Designing a nanobody against an ABM domain-containing protein from Rufibacter

The starting design is a 117-residue nanobody, modelled with its three binding loops (CDRs) lying across helices and a neighbouring strand of its target, an ABM domain-containing protein from Rufibacter. Every structure and binding verdict here comes from computation rather than experiment.

Target sequence: MQENYYTHALWHVKEGKAEEFLVAWKKFAHSLSQVPNSPSVRGTLIQSITDPLVFYSFGPWETLEDIHTMRNNEKVKLAFTEIVELCQDTKPAHYKTVMQLTFPSSRKQ

Starting nanobody: QVQLQESGGGLVQPGGSLRLSCAASGFTSDVYGYRWYRQAPGEEREFVAFILVLTGKTNYADSVKGRFTISRDNGKNTLYLQMNSLKPEDTAVYFCVAVIWGSPDSWGQGTQVTVSS

Co-folded model of the target and the binder:
């Protein structure tokens, strides 16, 4: 798959809801993979070291049409809404990949 | 693009009630929630209330819980804020906000609420 676009979200989770949030996010990520003809191959969820209630997620997509198809899927909408209920703030956004660089490791094998 | 138009603001005595309305138009299909914010003179804007489009679940700032109610009509074109037991501290410009998946939030122009004894 070509990684021409990324979905990205900030998740500011409500006090005491982080464990439920992790479960809900995993369910949401699974729902993306179940969209017919979906190119979704991975999602990454990272947690802020300084604020454990703050998370970012992102994952690659081939086309904007694939992202629009995903957003309109009813199971995806429901799973997304369930995450939003656990958050005090949510900022989902779409990005175009403008540079992706891969280098050999400097560590010797 | 989502367009938002607030109405229903005005002058009211402490303990009184007002209902704010917000008419939404344009591409609303990507809106997943609506918020009310308020801003008093010289202050930062403050979250007031939130409603989810799909489930209708609501969330409120502690300062307004039990007094304010956010709702939407079944036609999905109008957002409301019912404000009861109003206090001088509620005096502000109130903004309707559409929270959009994949785009910046859309803001209305605001409507003034003045609570004065």
């Amino acid at each position: 798959m070509q990684e021409n676009y990324y979905t990205h979200a900030l998740w500011h989770v409500k006090e005491g809801k982080a464990e439920e949030f992790l479960v809900a996010w995993k369910k949401f990520a699974h729902s993306l993979s179940q969209v017919p003809n979906s190119p979704s191959v991975r999602g990454t969820l990272i947690q802020s070291i300084t604020d454990p209630l703050v998370f970012y997620s992102f994952g690659p997509w081939e086309t904007l049409e694939d992202i629009h198809t995903m957003r309109n899927n009813e199971k995806v909408k429901l799973a997304f809404t369930e995450i939003v209920e656990l958050c005090q703030d949510t900022k989902p956004a779409h990005y175009k990949t403008v540079m992706q660089l891969t280098f050999p490791s400097s560590r010797k094998q | 693009q989502v367009q938002l138009q607030e109405s229903g603001g005005g002058l009211v005595q402490p303990g009184g009630s007002l209902r704010l309305s917000c008419a939404a138009s344009g591409f609303t299909s990507d809106v997943y929630g609506y918020r009310w914010y308020r801003q008093a003179p010289g202050e930062e804007r403050e979250f007031v209330a939130f409603i989810l489009v799909l489930t209708g679940k609501t969330n409120y700032a502690d300062s307004v819980k039990g007094r304010f109610t956010i709702s939407r009509d079944n036609g999905k074109n109008t957002l409301y804020l019912q404000m009861n037991s109003l206090k001088p501290e509620d005096t502000a410009v109130y903004f309707c906000v559409a929270v959009i998946w994949g785009s910046p939030d859309s803001w209305g122009q605001g409507t003034q609420v003045t609570v004065s004894s």

Residues are numbered sequentially along each chain, not by an antibody scheme. In CDR1, the binder's Tyr32 rests on the target's Phe80, Val84 and Pro92 and hydrogen-bonds to the backbone of Thr90. In CDR2, binder Phe50, Leu52 and Leu54 line the target's helical surface from Lys77 to Glu85. In CDR3, Trp101 sits among the target's Phe28, Met70, Arg71, Phe80 and Pro92, while binder Gly102 bonds backbone to backbone with Pro92. Salt bridges join the binder's Asp30, Arg35 and Lys57 to the target's Arg71, Asp89 and Glu85, respectively.

Each step changes the best binder so far, called the reference, and is judged against it.

1. Do R35L and K57R together make this nanobody a better binder? No, they are predicted to make a far worse one. In the reference, binder Arg35 pairs with target Asp89, though close to the like-charged Lys91, and binder Lys57 pairs with target Glu85. The variant cannot be placed reliably on the target. Leucine cannot form a salt bridge, and arginine keeps lysine's charge in a bulkier form, so either change could be responsible.

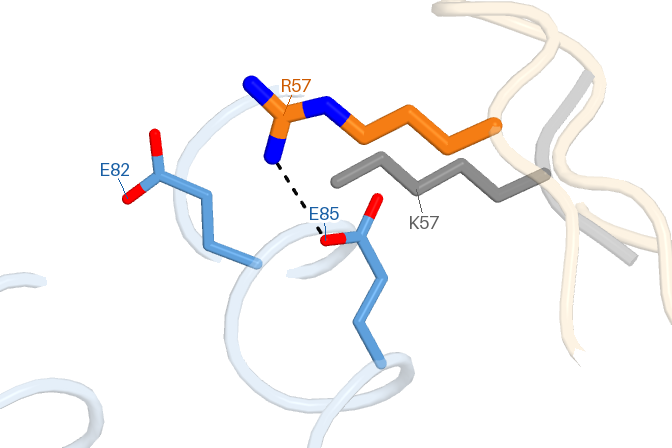
K57R beside target Glu82 and Glu85, with the old side chain in gray, the new one in orange and target residues in blue. These views use one predicted model apiece and draw its polar contacts as dashes; only those that persist from model to model count as bonds in the text.

2. Assuming the P104D variant were built, would it beat the reference at binding the target? Most likely yes, by the prediction, and P104D is carried forward. Neither proline nor aspartate at this CDR3 position keeps in contact with the target, and binder Trp101 even loses its backbone hydrogen bond to target Arg71. The contacts do not explain the gain, although removing proline's rigid ring may let the loop settle differently.

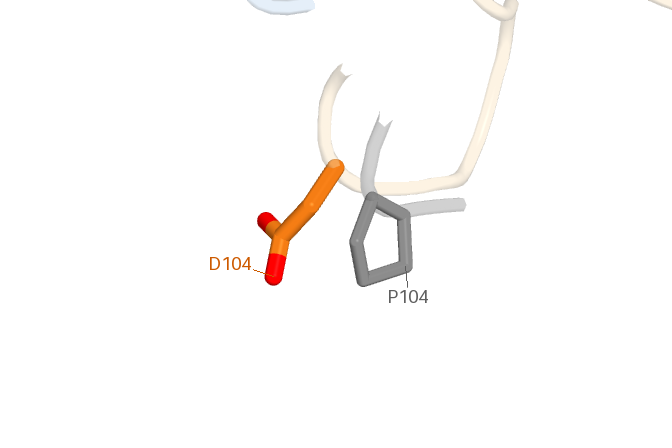
P104D, with no target residue near enough to draw.

3. Does Y32F strengthen how the binder holds onto the target? No, predicted binding gets far weaker. In the reference, binder Tyr32 lies against target Phe80, Val84 and Pro92 and hydrogen-bonds to both the backbone and side chain of Thr90. With phenylalanine, no dependable binding arrangement emerges. Only the hydroxyl is removed, which suggests that its bonding to the strand is important.

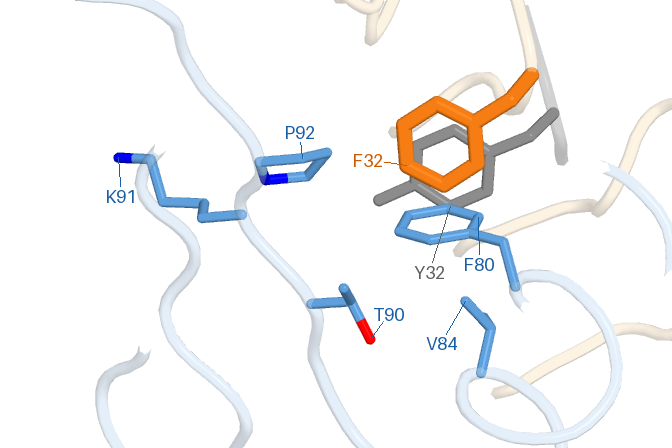
Y32F among target Phe80, Val84, Thr90, Lys91 and Pro92.

4. With K57H, is binding tightened or loosened? Greatly loosened, by the look of the model. Binder Lys57 lies along target Glu85 and forms a salt bridge with it, whereas the histidine variant has no trustworthy placement. Histidine is shorter and mostly uncharged at neutral pH, so it is probably a poor partner for that glutamate.

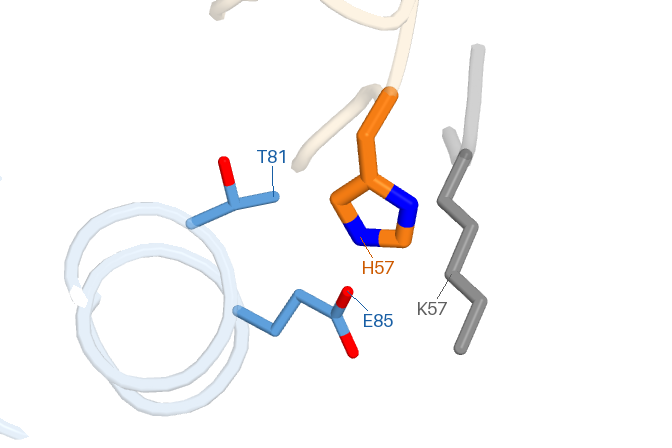
K57H near target Thr81 and Glu85.

5. Does W101Y make for a better binder? No, a worse one is predicted. Tyrosine keeps the tryptophan's contacts with target Arg71, Phe80 and Pro92 and adds His94, but it no longer reaches Phe28 or Met70. Binder Leu54 also loses touch with target Thr81. The smaller, more polar ring seems to fill this largely hydrophobic site less well.

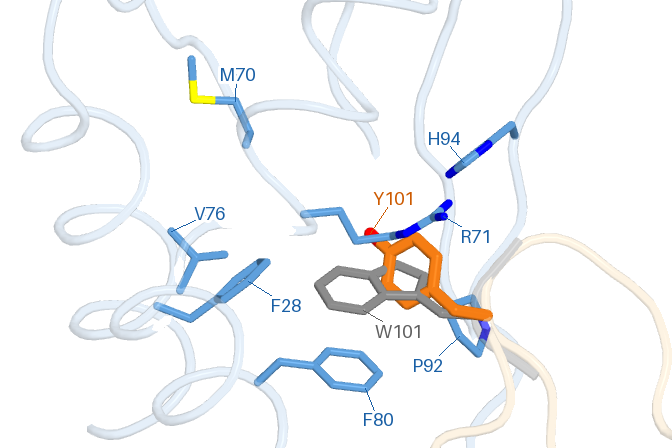
W101Y amid target Phe28, Met70, Arg71, Val76, Phe80, Pro92 and His94.

6. If a variant with S29D and Y32F were built, would it outdo the reference? Probably not; it is expected to fall far short. Binder Ser29 has no lasting contact to lose, while Tyr32 gives up the hydroxyl that bonds to target Thr90. The model finds no convincing fit. Y32F alone does comparable harm in step 3, so this says little about S29D.

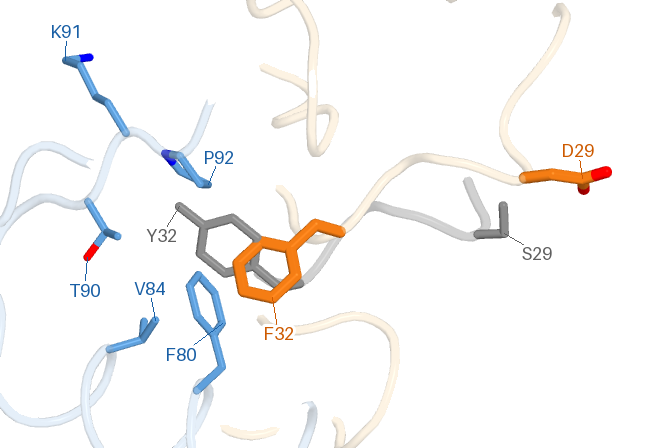
Y32F and S29D, shown with target Phe80, Val84, Thr90, Lys91 and Pro92.

7. Do S29D and G56S strengthen the binder's hold? Yes, they strengthen predicted binding, and both join P104D in the reference. Position 29 in CDR1 and position 56 in CDR2 make no consistent contact with the target before or after. An effect on loop shape or overall charge is possible, but the contacts offer no explanation, and neither change can be credited alone.

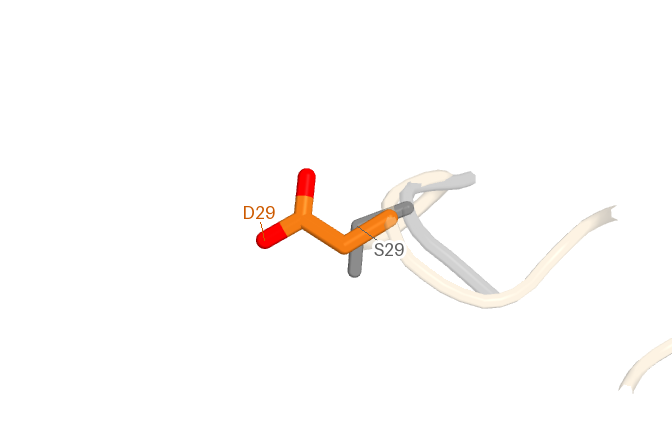
S29D, with no target residue within drawing range.

8. With W101F and D105W, does binding tighten or loosen? It loosens sharply in the prediction. In the current reference, binder Trp101 fills its usual site and again has its backbone bond to target Arg71, while binder Asp105 forms a salt bridge with target Lys91. The variant's position is uncertain. Shrinking the ring and replacing the acid with a bulky neutral group could each contribute.

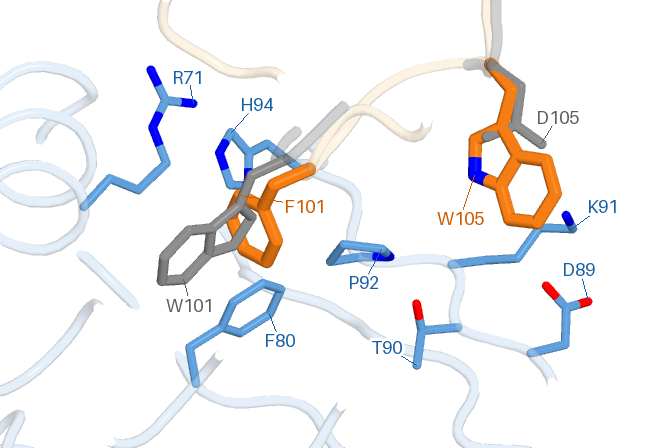
W101F and D105W laid onto the earlier design's pose, with target Arg71, Phe80, Asp89, Thr90, Lys91, Pro92 and His94.

9. Does Y32F make the current reference a better binder? No, a far worse one, as computed. The tyrosine's packing and its hydrogen bonds to target Thr90 again give way to a complex that cannot be modelled with confidence. The gain from step 7 apparently cannot make up for the missing hydroxyl.

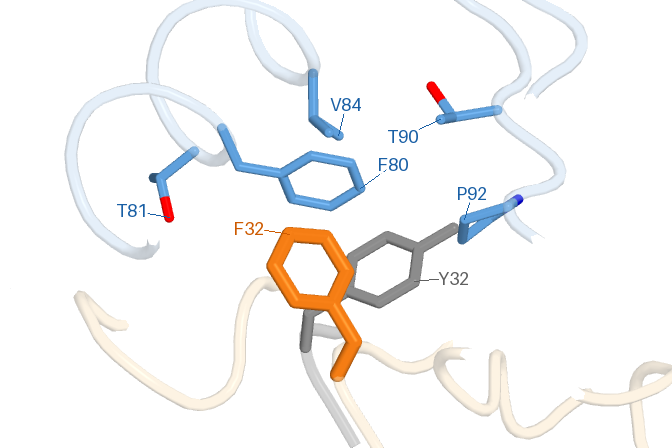
Y32F beside target Phe80, Thr81, Val84, Thr90 and Pro92.

10. Assuming the L54G variant were built, would it beat the reference? Probably not; its predicted binding falls far short. Binder Leu54 covers Lys77, Leu78 and Thr81 on the target's helix, and without it the nanobody finds no clear seat. Glycine removes the hydrophobic side chain and makes the backbone more flexible, and either effect might unsettle CDR2.

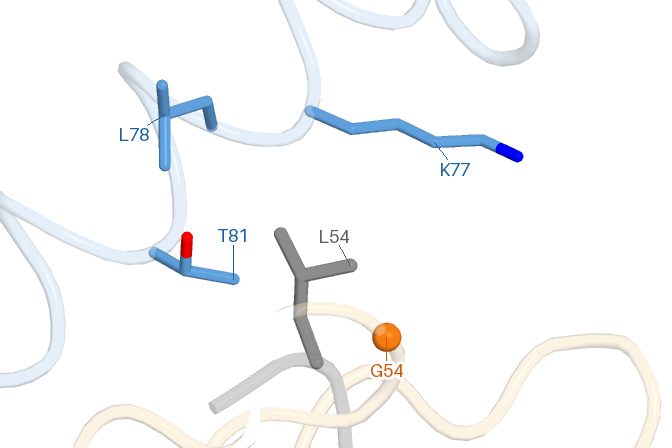
L54G opposite target Lys77, Leu78 and Thr81.

11. Does D104P, which restores the original proline, strengthen the hold on the target? No, computed binding gets much weaker. Neither residue makes steady contact itself, but the neighbouring binder Asp105 loses its salt bridge with target Lys91. Together with step 2, this suggests that position 104 acts indirectly, perhaps through the shape of CDR3.

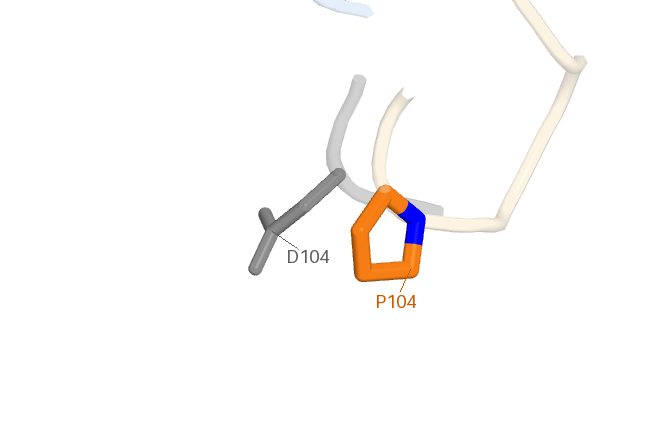
D104P, with no target residue close enough to show.

12. With L52F, is binding tightened or loosened? Loosened a great deal, going by the model. Binder Leu52 fits against target Thr81, Val84 and Glu85, but the phenylalanine variant yields no reliable complex. Both side chains are hydrophobic, so the likely difficulty is shape, with a broad, rigid ring crowding a spot that suits leucine.

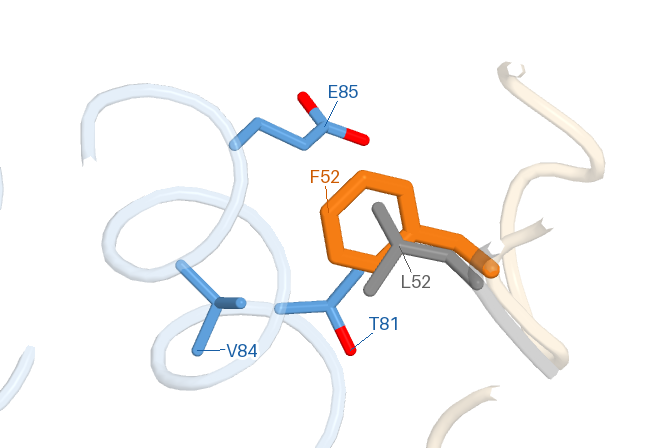
L52F against target Thr81, Val84 and Glu85.

13. Does Y32M make this a better binder? No, the prediction is for a far worse one, with no well-defined placement. Methionine is hydrophobic, but it offers neither a flat ring for target Phe80, Val84 and Pro92 nor a hydroxyl for Thr90. Hydrophobic bulk alone seems insufficient here.

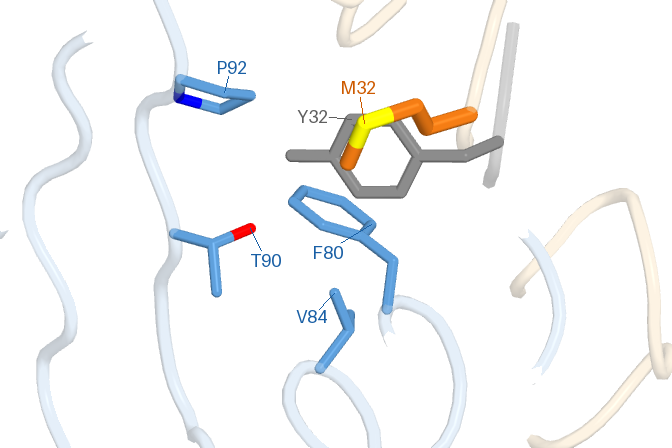
Y32M with target Phe80, Val84, Thr90 and Pro92.

14. Were W101F built on its own, would it bind better than the reference? Probably not; it is predicted to trail far behind. Binder Trp101 spans target Phe28, Met70, Arg71, Phe80 and Pro92, while the variant cannot be positioned with any certainty. As with tyrosine, a single ring is probably too small. This change could account for step 8 by itself, leaving the effect of D105W unknown.

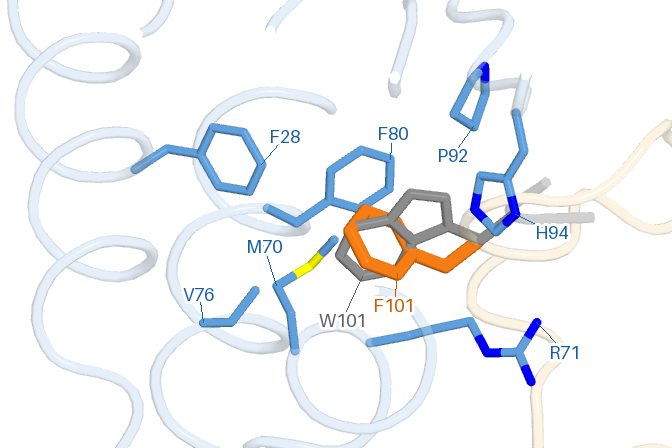
W101F among target Phe28, Met70, Arg71, Val76, Phe80, Pro92 and His94.

15. Do W101Y and G102T strengthen the binder's grip? No, modelled binding gets far weaker, and no credible arrangement is found. The reference has the large Trp101 ring in place and binder Gly102 bonded to the backbone of target Pro92. Threonine may hinder that close approach, adding to the cost of W101Y seen in step 5, but G102T is not tested alone and the reference has since changed.

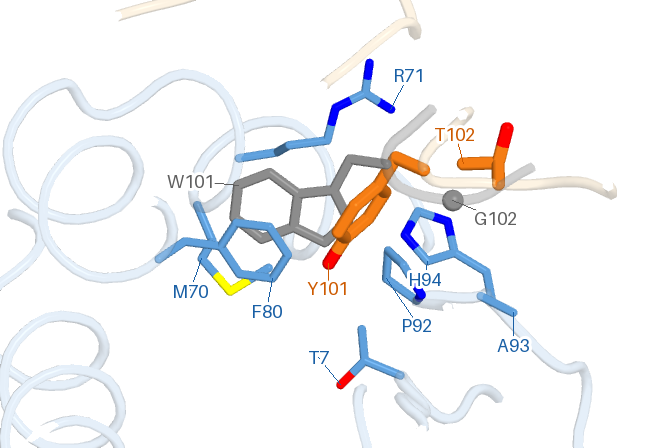
W101Y and G102T near target Thr7, Met70, Arg71, Phe80, Pro92, Ala93 and His94.

16. With V99K, is binding tightened or loosened? Tightened, by the look of the prediction, and V99K enters the reference. Binder Val99 has no stable contact with the target, whereas the longer lysine forms a salt bridge with target Asp89 and a hydrogen bond to the backbone of Thr90. Binder Arg35 also gains a bond to the backbone of target Gln88. These links to the strand appear to outweigh placing a positive charge near target Lys91.

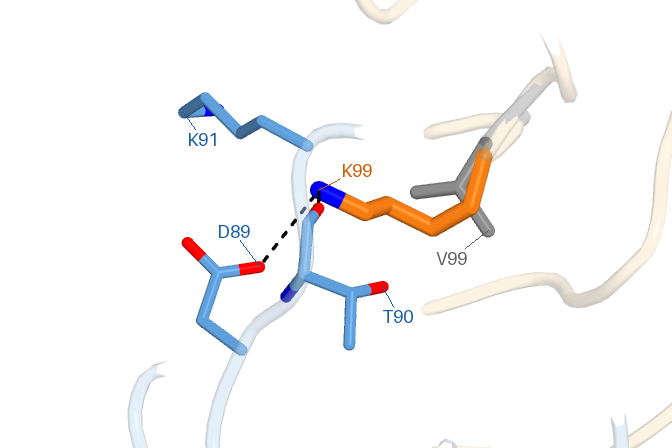
V99K beside target Asp89, Thr90 and Lys91.

17. Does Y32W make the nanobody a better binder? No, a far worse one is expected. Tryptophan still touches target Phe80, Val84 and Pro92, but only leans on Thr90 where tyrosine hydrogen-bonds to it. Binder Lys99 also loses its bond to that residue's backbone, and binder Leu54 slips off target Thr81. Binder Trp101 gains packing and a hydrogen bond with target His94, apparently too little to offset the lost bonds to the strand.

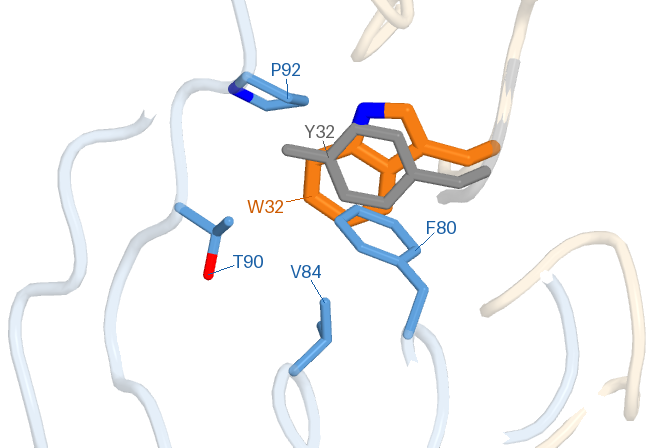
Y32W against target Phe80, Val84, Thr90 and Pro92.

18. Assuming L54G were built into the reference that now carries Lys99, would it come out ahead? Probably not; it is predicted to bind less well. Glycine keeps none of leucine's contacts with target Lys77, Leu78 and Thr81. The loss is milder than in step 10, perhaps because Lys99 helps hold the nanobody in place, but the leucine is favored in both settings.

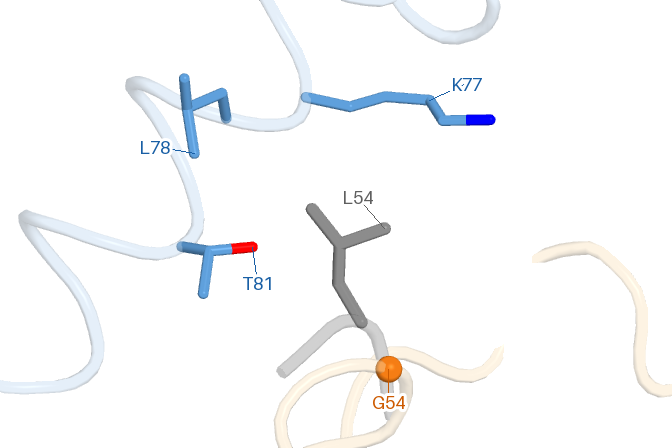
L54G alongside target Lys77, Leu78 and Thr81.

The best design overall is the reference from step 16, carrying S29D, G56S, V99K and P104D. It is predicted to bind far better than the starting design, and its interface is modelled with confidence.

Final nanobody: QVQLQESGGGLVQPGGSLRLSCAASGFTDDVYGYRWYRQAPGEEREFVAFILVLTSKTNYADSVKGRFTISRDNGKNTLYLQMNSLKPEDTAVYFCVAKIWGSDDSWGQGTQVTVSS

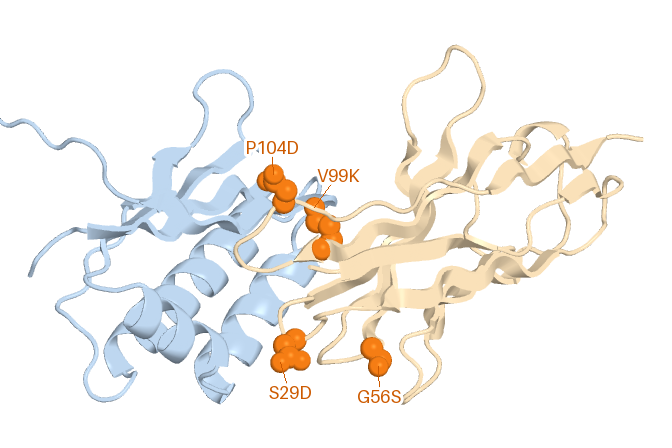
The whole final complex, with the target in pale blue, the binder in pale orange and the side chains that differ from the start as orange spheres.

The predictions favor a binder anchored by particular aromatic residues. Position 32 calls for tyrosine, whose ring meets target Phe80, Val84 and Pro92 while its hydroxyl bonds to Thr90. Position 101 calls for tryptophan, large enough to reach target Phe28 and Met70. Along the target's helix, they favor leucines at binder positions 52 and 54, and lysine at 57 opposite target Glu85.

Along the strand, they favor polar partners, notably a lysine at 99 that joins binder Arg35 at target Asp89. The best model also pairs binder Gly102 with the backbone of target Pro92, and binder Asp30, Phe50 and Asp105 with target Arg71, Val84 and Lys91, respectively, though none of these, nor Arg35, is tested singly. Away from direct contact, aspartate is preferred to proline at binder position 104, and Asp29 and Ser56 are favored as a pair.

The predictions argue against phenylalanine, methionine or tryptophan at 32, a smaller ring at 101, phenylalanine at 52, glycine at 54 and histidine at 57. Even conservative swaps at established contacts weaken modelled binding, while the gains all come from positions that begin without a steady contact with the target.